Designing a nanobody against a bacterial RES domain-containing protein

How can a small binder grip a surface where arginines and acidic residues lie among aromatic rings and leucines? This site on a bacterial RES domain-containing protein poses that problem: covering nonpolar surface generally helps binding, but any polar group buried along with it needs a partner to replace the water it loses. All structures and changes in binding described here are computed, and none has been checked by experiment.

Target sequence: MRFWRICRRRFAAEAASGEGARLYGGRWNSRGVRVVYASASLALAAVETFVNLEPNLRPADLVSIEGEIPEALEIRRLEPKVLPKAWHETRDESLRRFGDDWIRGGQSVALLVPSAAIRGEWNVLLNPAHVDFSRVEFHDPASFEFDVRMFR

Starting nanobody: AVQLQASGGGFVQPGGSLRLSCAASGFTFSRSDMGWFRQAPGKEREFVSSINSSGSDTNYADSVKGRFTISRDNSKNTVYLQMNSLRAEDTATYYCAKLVIFNGEREPDYWGQGTQVTVSS

Co-folded model of the target and the binder:
Amino acid sequence: MRFWRICRRRFAAEAASGEGARLYGGRWNSRGVRVVYASASLALAAVETFVNLEPNLRPADLVSIEGEIPEALEIRRLEPKVLPKAWHETRDESLRRFGDDWIRGGQSVALLVPSAAIRGEWNVLLNPAHVDFSRVEFHDPASFEFDVRMFR
Amino acid sequence: AVQLQASGGGFVQPGGSLRLSCAASGFTFSRSDMGWFRQAPGKEREFVSSINSSGSDTNYADSVKGRFTISRDNSKNTVYLQMNSLRAEDTATYYCAKLVIFNGEREPDYWGQGTQVTVSS
């Protein structure tokens, strides 16, 4: 399974570390828990990045990092029907608990979670502490730019 | 240019209270997550609190939970930190930051110049 992560160039060497999620928390993890956040397509990774950008402060230092989870490795999926009704509108404590419990359980190297930005699309969470994480491939960073028309 | 102007620091006795303010300009404040950080002399800058763009989701360092409250007023482009039951270990320069989100992760993007809080008897 392929996945994509967009980050600033200066953090590209640390893209597999989960340090940002550990320091600041995320939608699916509590602060103190390492998780690598990615998307099931480059287009979704771009949308997930774009919806939080300030339009007049367009970053010029982005990279995309493609990765691959070997087909032999188990990938779990979090079904939307188990989530709170308005989960995509707020950051609910129960969302963090789902990610934290998955990390603690160590059952899979990756978890598919629904996108809050695009209904029906999937983001990919990776557990850097999982025994099989070393088998996940992270390819060389490629320069990434949004099309200038997206900032009209 | 992004500007973050923190204020409201000062000298206070242990058990006292202060309210910090951070006035923001140069970006769409109502769409941005914000955070408070602090740095004591000889120590690394540490996370204190964060708040999402709507004010519906807040986070706190364990050392300040129950004593500090983050809030925001999007009509005034201002984020606040109410600090109660202050202790000597809360002495630090307090900084506000604009946060950016990449794939669900938050990270500091721009920093203010900070305001000094000193807690001593």

Residues are numbered sequentially along each chain, not by an antibody scheme. Each design is made from, and compared with, the best so far, called the working design.

What happens with L to F at position 99 and V to W at position 100, both in CDR3? L99 has no consistent contact with the target, and V100 only grazes target N52.

Result: Predicted affinity rises, and both mutations enter the working design. F99 rests against target Y24, while W100 reaches target R8, T49, N52, L53, P59 and L62, taking over R8 and L62 from the binder's F102. The larger rings probably fill space left open before, though neither can be credited alone.

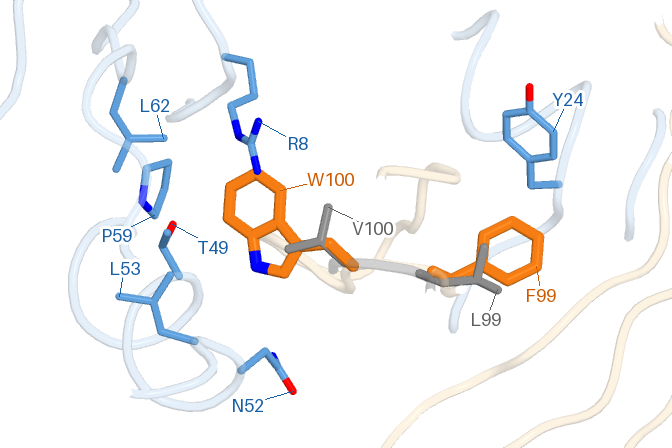
L to F at position 99 and V to W at position 100, with old side chains gray, new ones orange, and target residues including R8, Y24, T49 and L62 blue. The close-ups each come from a single predicted structure, whose polar contacts are dashed; some don't hold up in repeat predictions, and the text doesn't count them.

What about S to N at position 32, in CDR1? The serine makes no lasting contact with the target.

Result: This design comes out ahead in the prediction, and the mutation is kept. N32 hydrogen bonds to target E54, which the binder's F27 and T28 already engage. The longer amide seems to reach a carboxylate that serine cannot.

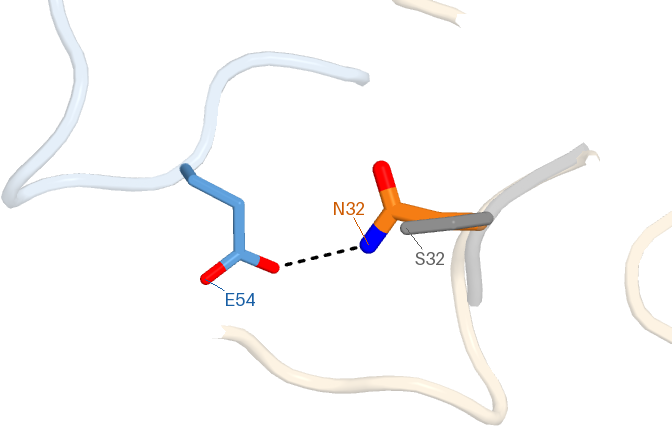
S to N at position 32, beside target E54.

How does N to Q at position 103 fare? This CDR3 asparagine hydrogen bonds to the backbone of target I6.

Result: The design outperforms its parent in silico by a wide margin and becomes the working design. Q103 hydrogen bonds to target S39 and to the backbones of W4 and I6, lies against A45 and E48, and makes a backbone-to-backbone hydrogen bond with E48. One extra methylene apparently carries the same amide to where its donor and acceptor can both find partners.

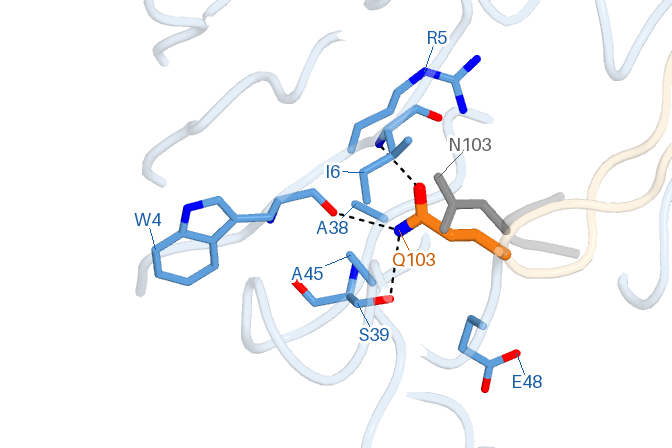
N to Q at position 103, among target residues including W4, I6, S39, A45 and E48.

What follows from F to D at position 27, in CDR1? The phenylalanine ring leans on target E54.

Result: Predicted affinity falls sharply, so F27 stays. D27 finds no stable partner, and target E54 loses its hydrogen bonds to the binder's N32 and T28 backbone, although it gains a salt bridge with the binder's K98. The ring may hold CDR1 in the shape those hydrogen bonds require.

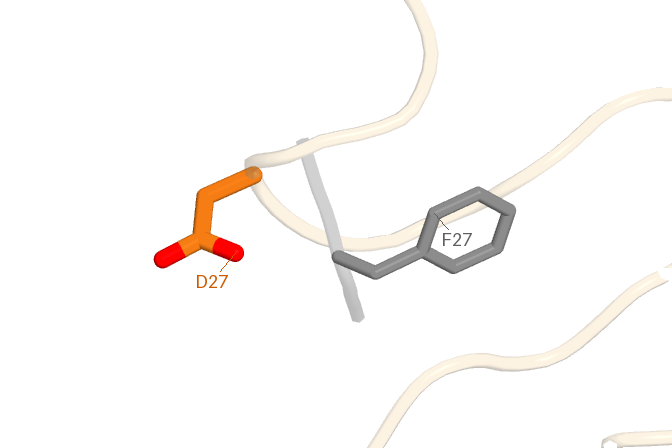
F to D at position 27, with the old binder laid onto the new pose and no target residue near enough to draw.

What if CDR3 takes R to I at position 106 and E to R at position 107? R106 touches target Y24 and hydrogen bonds to its backbone, while lying near the like charge of target R91. E107 forms a salt bridge with target R8 and contacts F11 and Y24.

Result: The pair is computed to be strongly unfavorable and is dropped. I106 touches target G26, and R107 keeps F11 and pairs with target E14 but sits near the positive R5. Losing the R8 salt bridge and both residues' hold on Y24 is a plausible cause, though the two mutations cannot be separated here.

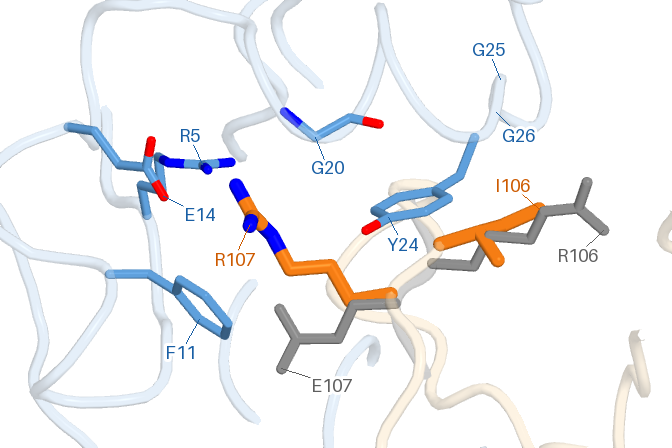
R to I at position 106 and E to R at position 107, with target residues including R5, F11, E14, Y24 and G26.

How does F to N at position 27 combine with D to Q at position 57? F27 in CDR1 contacts target E54, and D57 in CDR2 forms a salt bridge with target R96.

Result: This design comes out far behind in the prediction, and neither mutation is kept. N27 has no settled contact, and the binder's T28 again loses its backbone bond to target E54. Q57 trades the salt bridge for contact with target R91 and a hydrogen bond to its backbone. The missing ring is a likely contributor, but the share of position 57 is unknown.

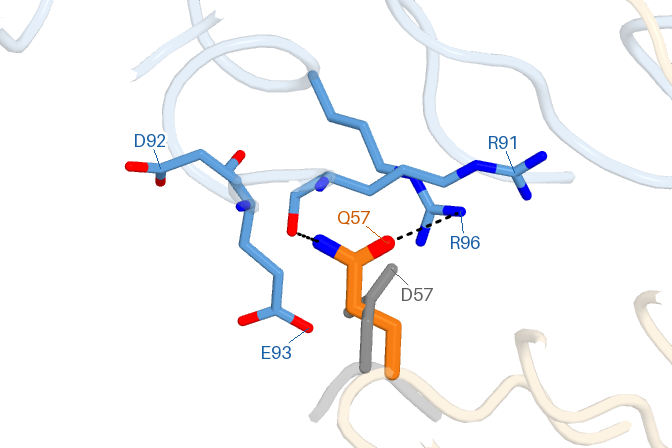
D to Q at position 57, with target R91, D92, E93 and R96.

What does E to M at position 107 do? The CDR3 glutamate pairs with target R8 and lies along F11 and Y24.

Result: The mutation is predicted to be very harmful, and E107 remains. Methionine retains only the contact with target F11. It is comparably long and flexible, which suggests that the carboxylate is what matters.

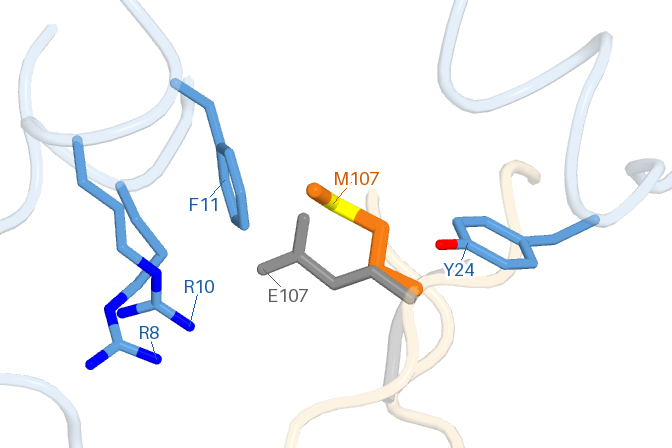
E to M at position 107, near target R8, R10, F11 and Y24.

What comes of G to Y at position 104, in CDR3? The glycine makes a backbone-to-backbone hydrogen bond with target R27.

Result: The design underperforms in silico and is set aside. Y104 keeps that bond, touches target R27 and Y37, and hydrogen bonds to E48, N123 and the backbone of A116, while the binder's E107 loses touch with target Y24. These mostly richer contacts do not explain the decline. Perhaps the loop needs a backbone shape that glycine adopts more easily.

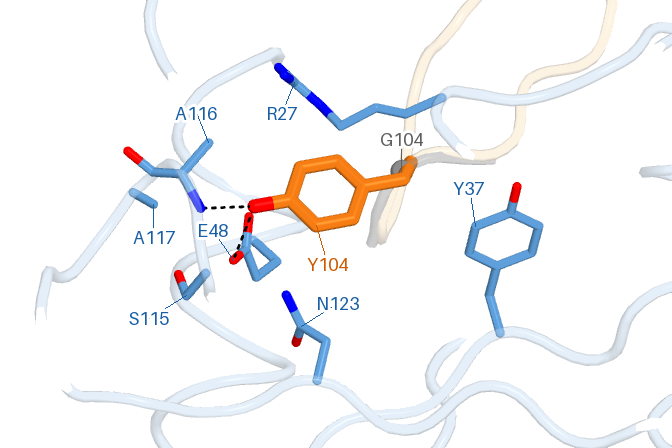
G to Y at position 104, with target residues including R27, Y37, E48, A116 and N123.

And E to I at position 105? This CDR3 glutamate forms a salt bridge with target R5 and rests on Y37.

Result: Predicted affinity falls, and the working design keeps E105. Isoleucine touches target A21 and Y37 but cannot pair with R5, and the salt bridge from the binder's E107 to target R8 also disappears. The added nonpolar contact seems too little to repay the lost charge pairs.

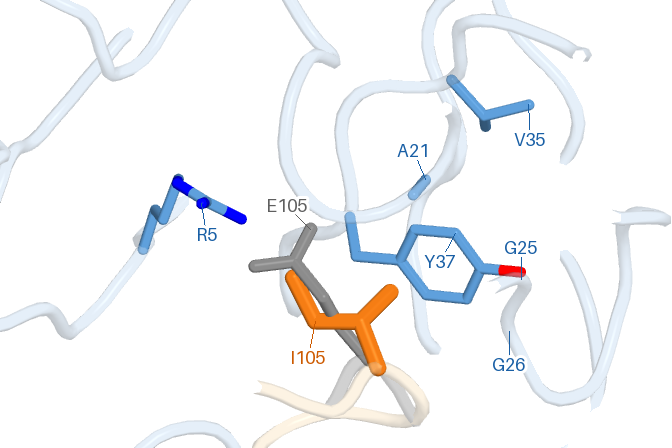
E to I at position 105, with target residues including R5, A21 and Y37.

What is the effect of G to A at position 26, in CDR1? The glycine only brushes target L57.

Result: The mutation is predicted to be harmless but brings no clear gain, and it is not carried forward. The backbone of A26 hydrogen bonds to target N56. At the rim of the interface, such a bond may be worth little more than one to water.

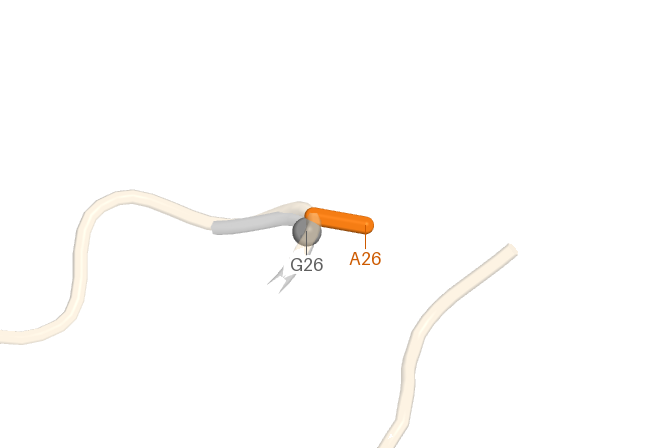
G to A at position 26, with no target residue near enough to draw.

What happens when F to I at position 99 accompanies G to W at position 104? In CDR3, F99 rests against target Y24, and G104 bonds to the backbone of target R27.

Result: Predicted affinity falls steeply, and both mutations are discarded. I99 loses target Y24. W104 touches target R27, Y37, A38 and N123 and hydrogen bonds to E48, but the R27 backbone bond is gone, as are the bonds from the binder's Q103 to the backbones of target W4 and E48. Lost aromatic packing and a distorted loop could each contribute.

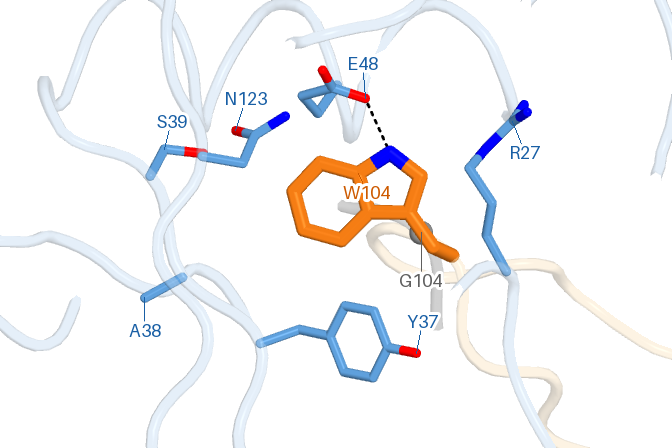
G to W at position 104, with target residues including R27, Y37, A38, E48 and N123.

How about N to Y at position 52, in the binder's CDR2? The asparagine makes only glancing contact with target R91.

Result: Predicted affinity is essentially unchanged, and the working design stays as it is. Y52 lies against target R91 and hydrogen bonds to R96. Why this brings no gain is unclear, though restraining flexible arginines may offset the benefit.

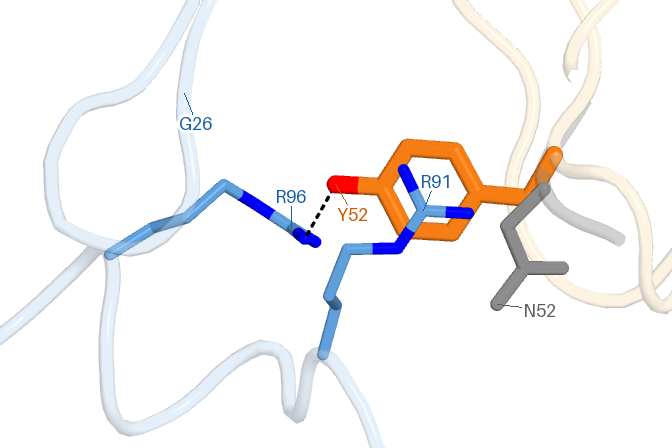
N to Y at position 52, with target G26, R91 and R96.

What does G to V at position 104 bring? The glycine's link to the target is its backbone hydrogen bond with R27.

Result: The design underperforms badly in silico, so G104 stays. Valine keeps the bond and touches target R27 and Y37, but the binder's Q103 loses its backbone bond to target E48. Together with the tyrosine and tryptophan designs, this suggests that a side chain here strains the loop, with branched valine harder to accommodate than tyrosine.

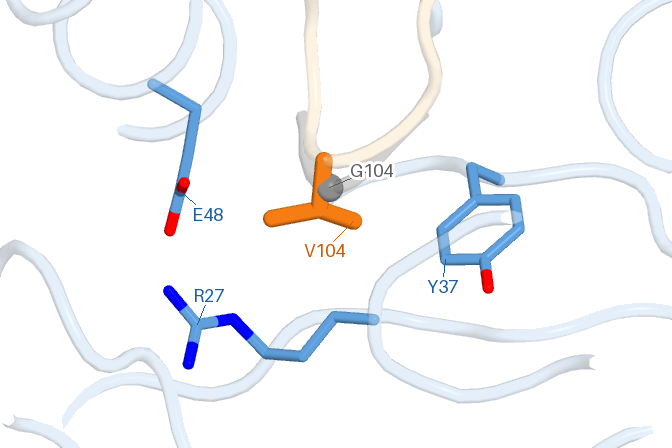
G to V at position 104, with target R27, Y37 and E48.

What follows from R to E at position 106? This CDR3 arginine contacts target Y24, hydrogen bonds to its backbone and sits near the positive target R91.

Result: The mutation is computed to be unfavorable and is not kept. E106 forms a salt bridge with target R91 but leaves Y24, which also loses its contact with the binder's E107. As the isoleucine design hints too, holding Y24 may matter more than relieving the repulsion.

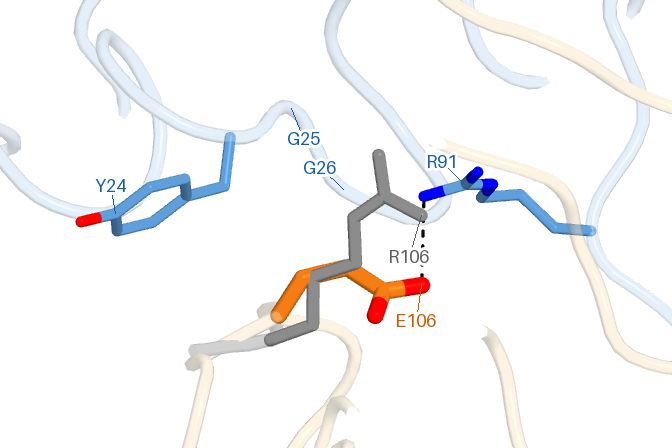
R to E at position 106, with target Y24, G25, G26 and R91.

How does E to I at position 107 fare? The glutamate bridges to target R8 and touches F11 and Y24.

Result: This design lands far behind in the prediction and is dropped. I107 keeps only target F11, the binder's W100 shifts off target R8 and T49, and Q103 loses its backbone bond to target E48. Arginine, methionine and isoleucine all give up the R8 salt bridge and the Y24 contact, a likely common cause of their losses.

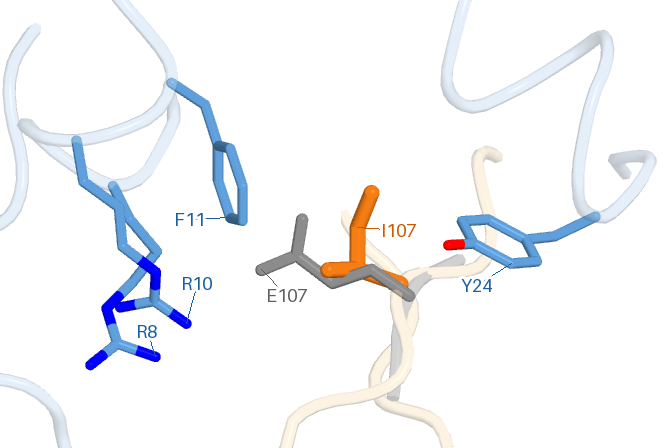
E to I at position 107, near target R8, R10, F11 and Y24.

The best design overall carries S to N at position 32, L to F at position 99, V to W at position 100 and N to Q at position 103. It far outperforms the starting nanobody in silico, and its interface is modelled with confidence.

Final nanobody: AVQLQASGGGFVQPGGSLRLSCAASGFTFSRNDMGWFRQAPGKEREFVSSINSSGSDTNYADSVKGRFTISRDNSKNTVYLQMNSLRAEDTATYYCAKFWIFQGEREPDYWGQGTQVTVSS

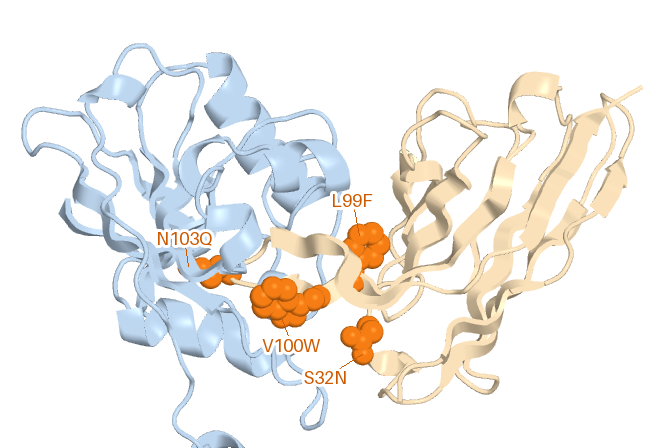
The whole final complex, with the target pale blue, the binder pale orange, and side chains that differ from the start as orange spheres.

What does this target want from a binder? The predictions favor an interface carried mainly by CDR3. Glutamine at 103 reaches target S39 and nearby backbone groups, and aromatic residues at 99 and 100, introduced together, cover target Y24 and the patch around T49, L53 and L62. Glutamates at 105 and 107 pair with target R5 and R8, while arginine at 106 holds Y24. In CDR1, the predictions favor phenylalanine at 27 and asparagine at 32, both meeting target E54.

They disfavor replacing glycine at 104, exchanging either glutamate for a nonpolar residue, reversing the charge at 106, or putting a small polar residue at 27. Alanine at 26 and tyrosine at 52 appear tolerated but unneeded. Extra contacts alone do not reliably raise predicted affinity here, especially when they cost an existing salt bridge or backbone hydrogen bond.